# Antibody swaps against a DUF3303 domain-containing protein

Our target was a bacterial DUF3303 domain-containing protein.

Target sequence: MPHYHITFTHSLENCMGVPNPDKEAMELWKQIEPNASDNNVKIEFFKMNPTEHKIFMLLEAEDYLDIEKTIGQCKKTGVFSITPVIDWSVGSKLNEE

Starting antibody Fv: VH: QVQLQESGPGLVKPSETLSLTCTVSGFIVGEHSWHWVRQAPGKGLEWLGVIWRWGTTRYNTPFTSRLTISVDTSKNQFSLKLSSVTAADTAVYYCARADDQALDHWGQGTLVTVSS VL: EIVLTQSPDFQSVTPKEKVTITCRASQSVRRRLHWYQQKPDQSPKLLIKHATELQSGIPSRFSGSGSGTDFTLTINSLEAEDAATYYCQQTVSKQRTFGQGTKLEIK

Structure prediction before any mutation:
């Protein structure tokens, strides 16, 4: 299955890590795991750097639409970068014959 | 070494609340999803519910009004509470970890008998 | 609710024979079907995930096949220690369900 490396960042005014965070934004993020389960998306990792205001994920899914169904609700809370990726062992052999 | 260990009272009176705790070692409880499954004596497996690492829960339909699953990250534990129990709730209760939706680690199980 | 029906409910088997157990879903579960082994007085143990993927540490005599609604667990050259009850589980629906179980006993 394809893998997608995901980074997310928000502006300071939209930070969920501040005192009195936006509860509606937090509820959107809590839906990611149930959504991944429902759409056959594997979360390989989910990590955050709170000080840098970044979240990092690696997701595995059969179809890109399943990625959108898993994380797309969160797009109003910040900006995603979504990059298809492959294993080093596969990429290093692409020009070998 | 990974271990999941259920603990709690083995005897519960009807109408009371069944309360169990799963103590986890070898994994950080806040980094995984956790399930409860039960098995009535001589019967098959019955899925009860899941808690995901961010606190979202989902319960099997017959239990939605009676079941609560929670996590205590400071103790590396997750718990089950089942209210208003009857004799039909007598079973072995298992805690388990999911990896990619499959239950790859199970506790040893604990028998809970509901009897007056 | 997705119902999983296993066949047979019970089978008496001879060591070294090939054994098959089936699991039929009431609607498509795609590949999200898993197999577990439960020996008497023990916890279930994951054998096969996602219909065909052998779990680490499980002997290669176990294999799984199928997709959609019809699935098979195969034990190639049965050993005495394989006497157990076997369960399938689907994780497509929000309500996870198990099959009723298949008990294998040694003749």
């Amino acid at each position: 299955m394809p893998h997608y490396h995901i980074t997310f960042t928000h502006s300071l005014e939209n930070c969920m890590g501040v005192p009195n965070p936006d509860k509606e934004a937090m509820e959107l993020w809590k839906q990611i795991e149930p959504n991944a389960s429902d759409n056959n998306v594997k979360i390989e990792f989910f990590k955050m750097n709170p000080t840098e205001h970044k979240i990092f994920m690696l997701l595995e899914a059969e179809d890109y639409l399943d990625i959108e169904k898993t994380i797309g609700q969160c797009k109003k809370t910040g900006v995603f970068s979504i990059t298809p990726v492959i294993d080093w062992s596969v990429g290093s052999k692409l020009n070998e014959e | 070494q990974v271990q999941l260990q259920e603990s709690g009272p083995g005897l519960v009176k009807p109408s009371e609340t069944l309360s169990l705790t799963c103590t986890v070692s070898g994994f950080i409880v806040g980094e995984h999803s956790w399930h409860w499954v039960r098995q009535a004596p001589g019967k098959g497996l019955e899925w009860l519910g899941v808690i995901w690492r961010w606190g979202t829960t989902r319960y099997n339909t017959p239990f939605t009004s009676r079941l609560t699953i929670s996590v205590d990250t400071s103790k590396n534990q997750f718990s089950l509470k089942l209210s208003s129990v009857t004799a039909a709730d007598t079973a072995v209760y298992y805690c388990a970890r999911a990896d990619d939706q499959a239950l790859d680690h199970w506790g040893q199980g604990t028998l809970v008998t509901v009897s007056s | 609710e997705i119902v999983l029906t296993q066949s047979p409910d019970f089978q008496s088997v001879t060591p070294k024979e090939k054994v098959t157990i089936t699991c039929r879903a009431s609607q498509s579960v795609r590949r999200r079907l898993h197999w577990y082994q439960q020996k008497p007085d023990q916890s279930p143990k994951l054998l096969i995930k996602h219909a065909t993927e052998l779990q680490s540490g499980i002997p290669s005599r176990f294999s799984g096949s199928g997709s959609g609604t019809d699935f098979t667990l195969t034990i190639n050259s049965l050993e005495a220690e394989d006497a157990a009850t076997y369960y399938c589980q689907q994780t497509v629906s929000k309500q996870r369900t198990f099959g009723q179980g298949t008990k294998l006993e040694i003749k």

Every structure and binding outcome here was computed rather than measured.

## Around Glu33 and Ser37

Round 1 paired H:S33V with L:R96K (H: and L: mark the heavy and light chains, each numbered sequentially; unprefixed residues are the target's). H:Ser33 had no lasting target contact, while L:Arg96 hydrogen-bonded to Ser37. The pair ranked better and became the working design. H:Val33 only grazed Glu33, and L:Lys96 only grazed Ser37, but L:Arg32 gained a hydrogen bond to Asn40 and L:Lys94 settled against Asp38. So the benefit may have been indirect.

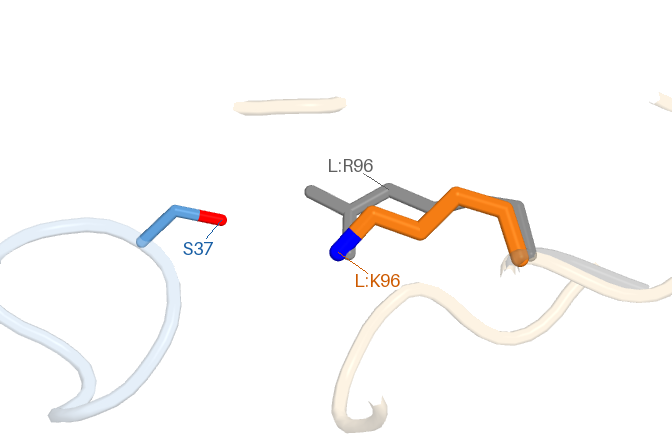
L:R96K beside Ser37, with the old side chain gray, the new one orange and the target blue. The close-ups each come from a single predicted structure, whose polar contacts are dashed; the text counts only contacts that most of the models share.

In round 2 came H:R53M and H:R58K. H:Arg53 held Glu33 through packing, a backbone hydrogen bond and a salt bridge, and H:Arg58 formed a salt bridge with Asp38. This variant ranked far worse. It could not be placed reliably on the target, so blaming either salt bridge would be a guess.

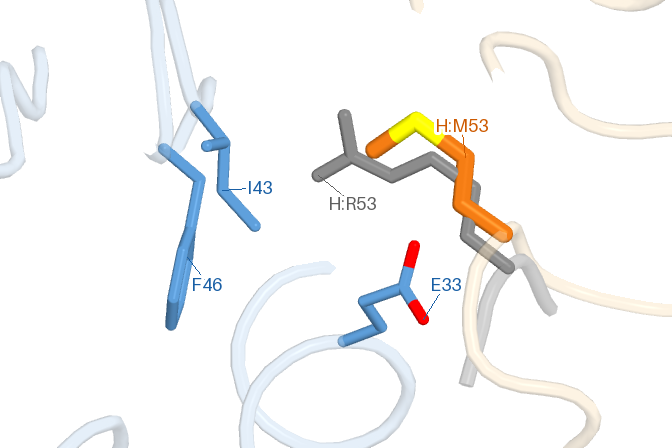
H:R53M with Glu33, Ile43 and Phe46.

Round 3 replaced that same partner of Glu33 through H:R53K, and added L:R30Q where L:Arg30 had leaned on Asn40. The ranking hardly moved, and the working design stood. H:Lys53 kept the packing and backbone bond without the salt bridge, L:Gln30 let go of Asn40, and H:Trp52 picked up Ser37. Apparently, the bridge to Glu33 was dispensable.

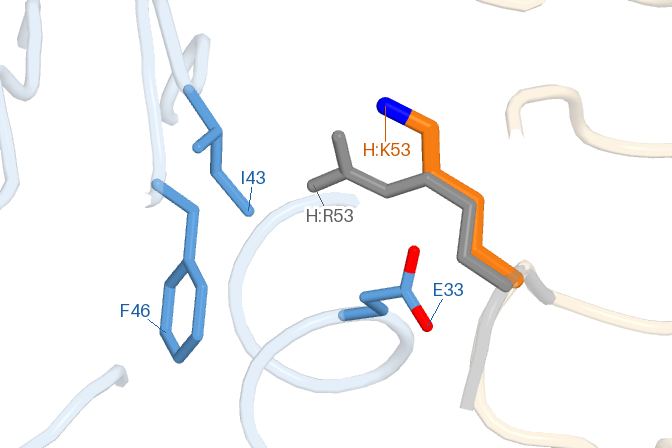
H:R53K with Glu33, Ile43 and Phe46.

For round 4, the swaps were H:W54F and H:R58W. H:Trp54 lay against Lys30, Glu33 and Phe46, with a backbone bond to Glu33, while H:Arg58 paired with Asp38. Together they were expected to hurt badly. No dependable pose emerged, though tryptophan could not have supplied the positive charge that had matched Asp38.

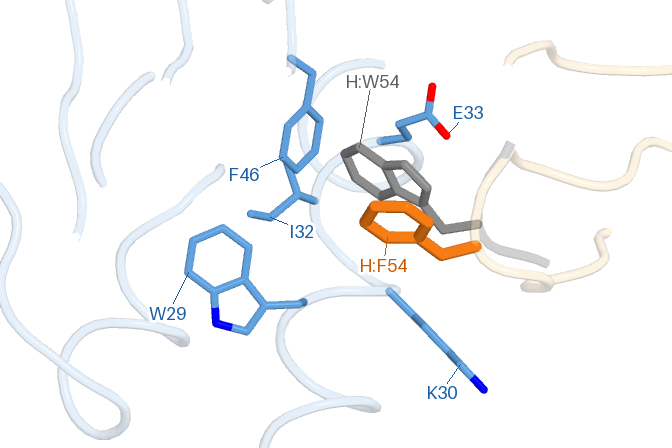
H:W54F among Trp29, Lys30, Glu33 and Phe46.

Round 5 combined H:R53T, H:W54M and L:T52S. The two heavy-chain residues shared Glu33, with H:Trp54 also covering Lys30 and Phe46; L:Thr52 had no regular contact. The result ranked far better, and all three swaps entered the working design.

Both backbone bonds to Glu33 survived. H:Thr53 still packed there and traded the salt bridge for a hydrogen bond, H:Met54 rested on Trp29 and Lys30, and L:Ser52 stayed clear. A short polar side chain beside a flexible hydrophobic one plausibly fitted this helix better, although we cannot credit any one swap.

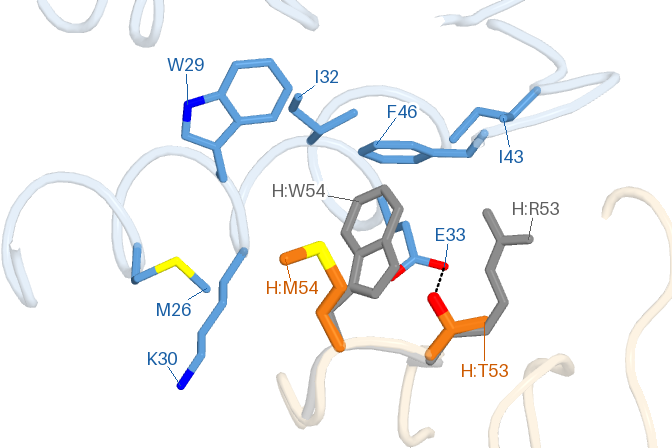
H:W54M and H:R53T near Trp29, Lys30, Glu33 and Phe46.

## From Pro34 to Lys42

Round 6 brought H:W52I, H:D100E and L:K94R. Beforehand, H:Trp52 sat on Glu33 and Pro34, H:Asp100 on Lys42, and L:Lys94 on Asp38. The trio ranked far worse.

The antibody shifted. H:Ile52 now met Pro34 and Ser37, H:Glu100 merely brushed Asn40, and H:Thr53 lost its whole grip on Glu33. New contacts, including a salt bridge from L:Arg94 to Asp38, did not compensate. Perhaps the broad tryptophan ring had kept its loop aligned with the helix.

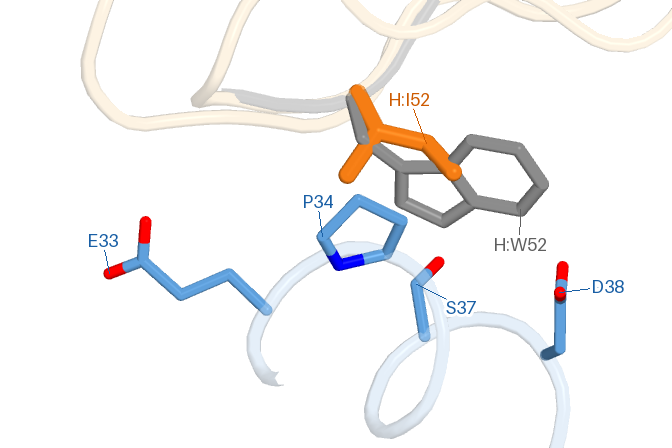
H:W52I with Glu33, Pro34, Ser37 and Asp38, the old binder overlaid on the new pose.

In round 7, H:W52K and H:D100E altered those same contacts with Glu33, Pro34 and Lys42. Alongside came L:R32N, where L:Arg32 had packed against Asn40 and hydrogen-bonded to its side chain and backbone. This set was expected to hurt severely. It gave no trustworthy pose, possibly because separate parts of the interface were disturbed at once.

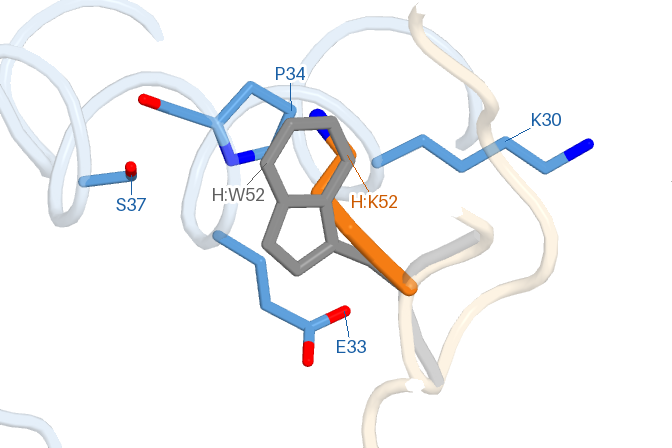
H:W52K with Lys30, Glu33, Pro34 and Ser37, the variant overlaid on the earlier pose.

## The light chain at Asp38 and Asn40

Round 8 tried L:V92T and L:K94N. L:Val92 skimmed Ser37 and Asp38, and L:Lys94 lay against Asp38. The variant ranked worse than the working design. L:Thr92 made only glancing contacts, and L:Asn94 scarcely reached Asp38, suggesting that a shorter, neutral side chain served this acid less well.

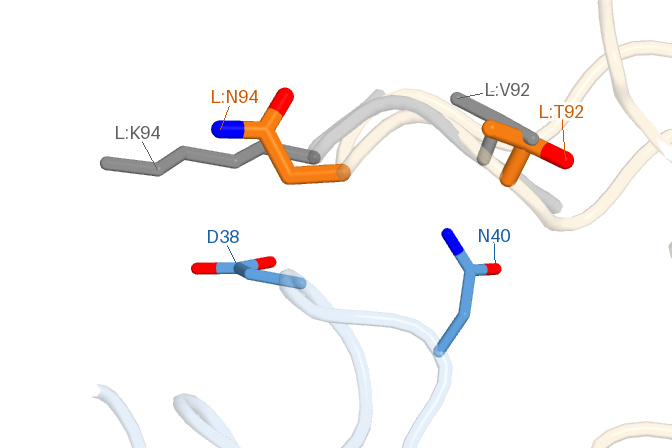
L:V92T and L:K94N beside Asp38 and Asn40.

With H:D100N and L:R32F, round 9 changed the residue resting on Lys42 and the one bonded to Asn40. These swaps were expected to hurt. Both replacements still packed against their partners, but phenylalanine could not make arginine's hydrogen bonds. That loss, or the missing negative charge near Lys42, could explain the drop.

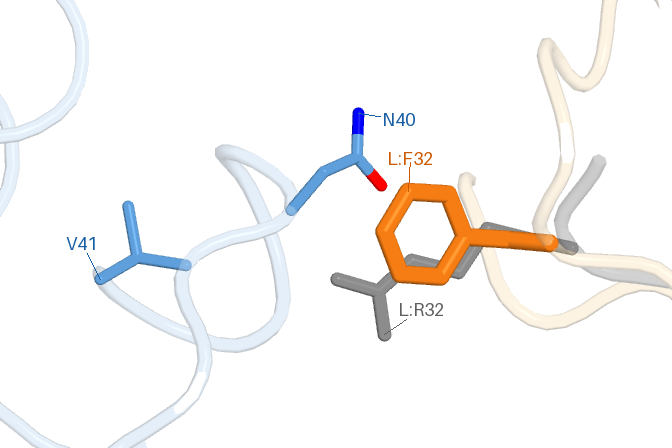
L:R32F beside Asn40 and Val41.

Round 10 joined H:M54W to L:K94R. H:Met54 touched Trp29 and Lys30 and had a backbone bond to Glu33; L:Lys94 touched Asp38. The combination ranked worse. Yet H:Trp54 kept methionine's contacts and added Phe46 and Met48, while L:Arg94 added a salt bridge to Asp38. The contacts did not explain this one, a reminder that touching more need not mean ranking better.

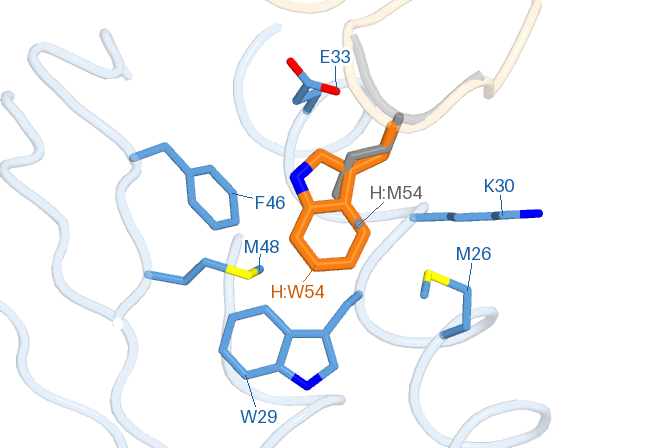
H:M54W among Trp29, Lys30, Phe46 and Met48.

Next, round 11 made L:R32K and L:K94T at the light chain's contacts with Asn40 and Asp38. The pair was expected to hurt. L:Lys32 still packed against Asn40 and bonded to its side chain, but lost its backbone. L:Thr94 hydrogen-bonded to Asp38, and H:Asp100 gained a salt bridge to Lys42. Those gains may have been worth less than arginine's forked hold on Asn40 or lysine's packing against Asp38.

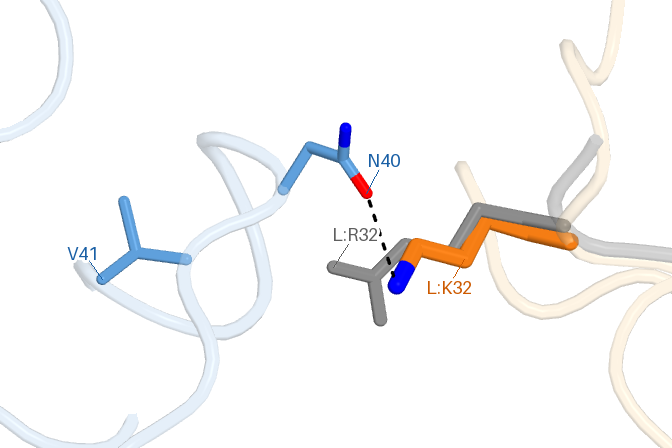
L:R32K beside Asn40 and Val41.

## The polar stretch from Ser37 to Lys42

Round 12 tested H:R58K and L:K96Y. H:Arg58 had its salt bridge to Asp38, while L:Lys96 just reached Ser37. This ranked far worse. L:Tyr96 made a hydrogen bond to Ser37, but H:Lys58 held no stable contact. Recall that round 2 also carried H:R58K: charge alone was probably insufficient without arginine's reach and geometry.

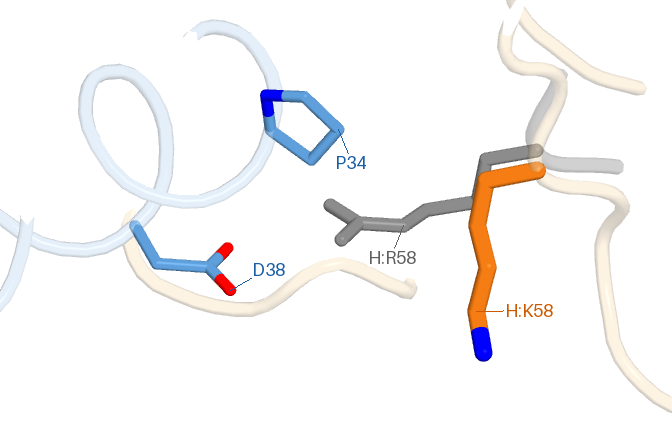
H:R58K with Pro34 and Asp38.

In round 13, H:D100E accompanied L:R32F, again changing the partners of Lys42 and Asn40. Against the working design, it ranked worse. H:Glu100 kept its packing and formed a salt bridge with Lys42, whereas L:Phe32 lay on Asn40 without hydrogen bonds. Those missing bonds were the common thread with round 9, and so the likelier cause.

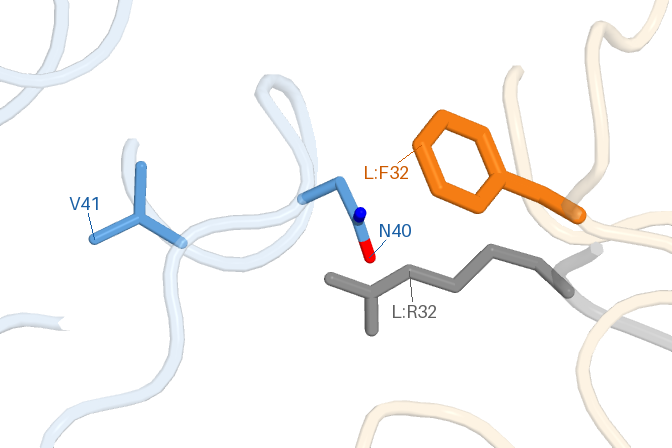
L:R32F with Asn40 and Val41.

Round 14 introduced L:T91R and L:K94G. L:Thr91 had no consistent partner, and L:Lys94 rested on Asp38. The change was expected to hurt. L:Arg91 bonded to Asn40 and the L:Gly94 backbone to Asp38, with further new bonds nearby. However, L:Arg32 lost its bond to the Asn40 side chain. The arginines may have competed, and glycine left no side chain to cover Asp38.

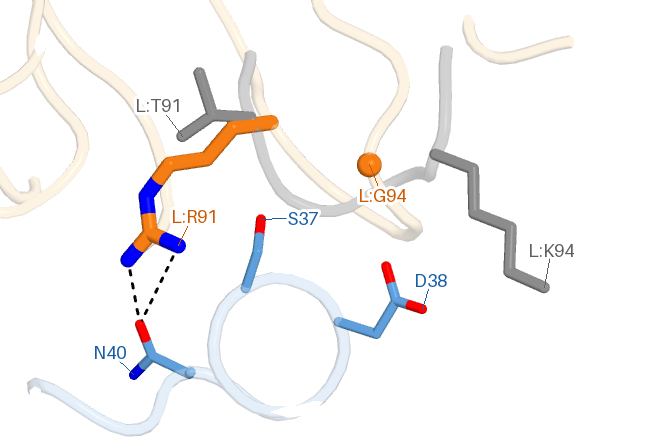
L:T91R and L:K94G with Ser37, Asp38 and Asn40.

## CDR-H2 at Trp29, Lys30 and Pro34

Round 15 grouped H:W52Y, H:M54W and H:T56V. H:Trp52 covered Glu33 and Pro34, H:Met54 covered Trp29 and Lys30, and H:Thr56 touched Pro34 while hydrogen-bonding to the Lys30 backbone. The group ranked far worse. With no reliable pose to inspect, we could only suspect the altered ring shapes or the loss of threonine's hydroxyl.

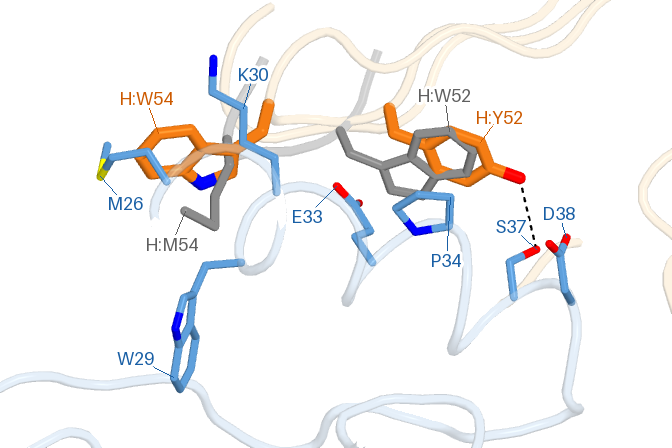
H:M54W and H:W52Y near Trp29, Lys30, Glu33 and Pro34.

Round 16 used H:T56L at that contact with Lys30 and Pro34, plus L:V92H where valine had grazed Ser37 and Asp38. It ranked worse. H:Leu56 spread over Lys30, Gln31 and Pro34 without the hydrogen bond, H:Met54 slipped off Trp29, and L:His92 made no lasting contact. Extra hydrophobic bulk seemed a poor trade for a well-placed hydroxyl.

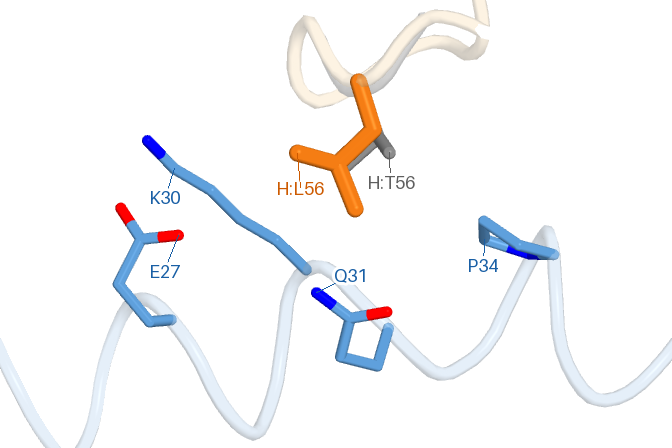
H:T56L with Glu27, Lys30, Gln31 and Pro34.

Round 17 combined H:M54F, H:T56V and H:A102G. H:Met54 had engaged Trp29, Lys30 and Glu33, H:Thr56 had engaged Lys30 and Pro34, and H:Ala102 had no regular partner. These were expected to hurt. H:Phe54 retained only Lys30, and H:Val56 touched Lys30 and Pro34 without a hydrogen bond. Losing bonds to both Glu33 and Lys30 likely contributed.

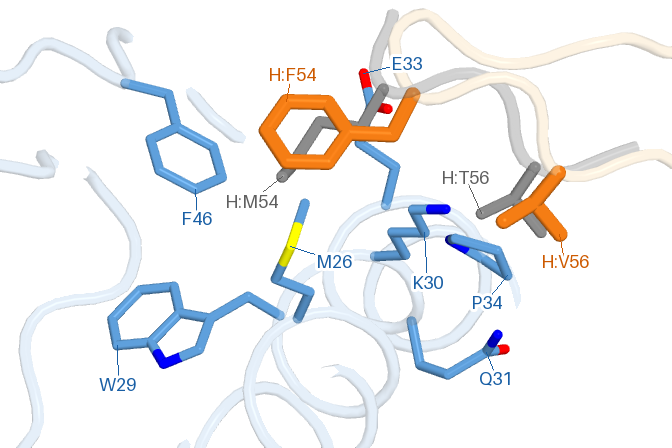
H:M54F and H:T56V near Trp29, Lys30, Glu33 and Pro34.

## The whole interface

The best design was the one from round 5, carrying H:S33V, H:R53T, H:W54M, L:T52S and L:R96K. It ranked far better than the start, and its interface was predicted with moderate confidence.

Final sequence: VH: QVQLQESGPGLVKPSETLSLTCTVSGFIVGEHVWHWVRQAPGKGLEWLGVIWTMGTTRYNTPFTSRLTISVDTSKNQFSLKLSSVTAADTAVYYCARADDQALDHWGQGTLVTVSS VL: EIVLTQSPDFQSVTPKEKVTITCRASQSVRRRLHWYQQKPDQSPKLLIKHASELQSGIPSRFSGSGSGTDFTLTINSLEAEDAATYYCQQTVSKQKTFGQGTKLEIK

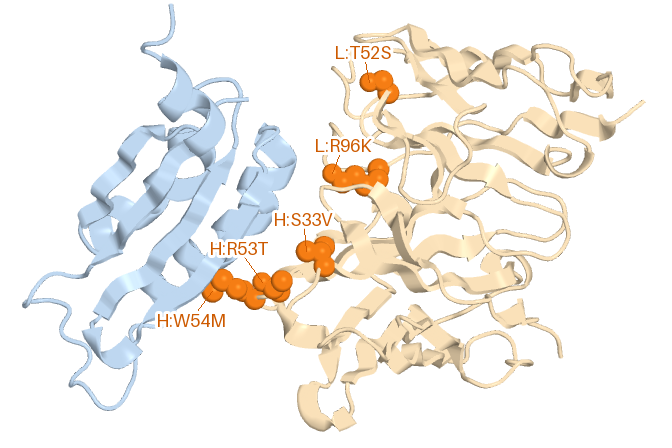
The final complex, with the target pale blue, the binder pale orange and side chains differing from the start as orange spheres.

So what did this target want? Swaps always came in groups, so each preference is an inference. Along the helix, the predictions favored a broad aromatic, H:Trp52, over Glu33 and Pro34, and a flexible hydrophobic residue, H:Met54, on Trp29 and Lys30. They also favored small hydroxyl side chains, H:Thr53 for Glu33 and H:Thr56 for the Lys30 backbone.

Farther along, they favored long, positive side chains: H:Arg58 bridging to Asp38, L:Lys94 lying against it, and L:Arg32 hydrogen-bonding to Asn40. Polar H:Gln101 at Ser37 and acidic H:Asp100 at Lys42 completed the interface.

Above all, the predictions argued against replacing H:Trp52 or H:Arg58, since every variant that did so ranked far worse. They also disfavored aromatics in place of H:Met54, and giving up the hydrogen bonds of H:Thr56 or L:Arg32 for more packing or a salt bridge elsewhere.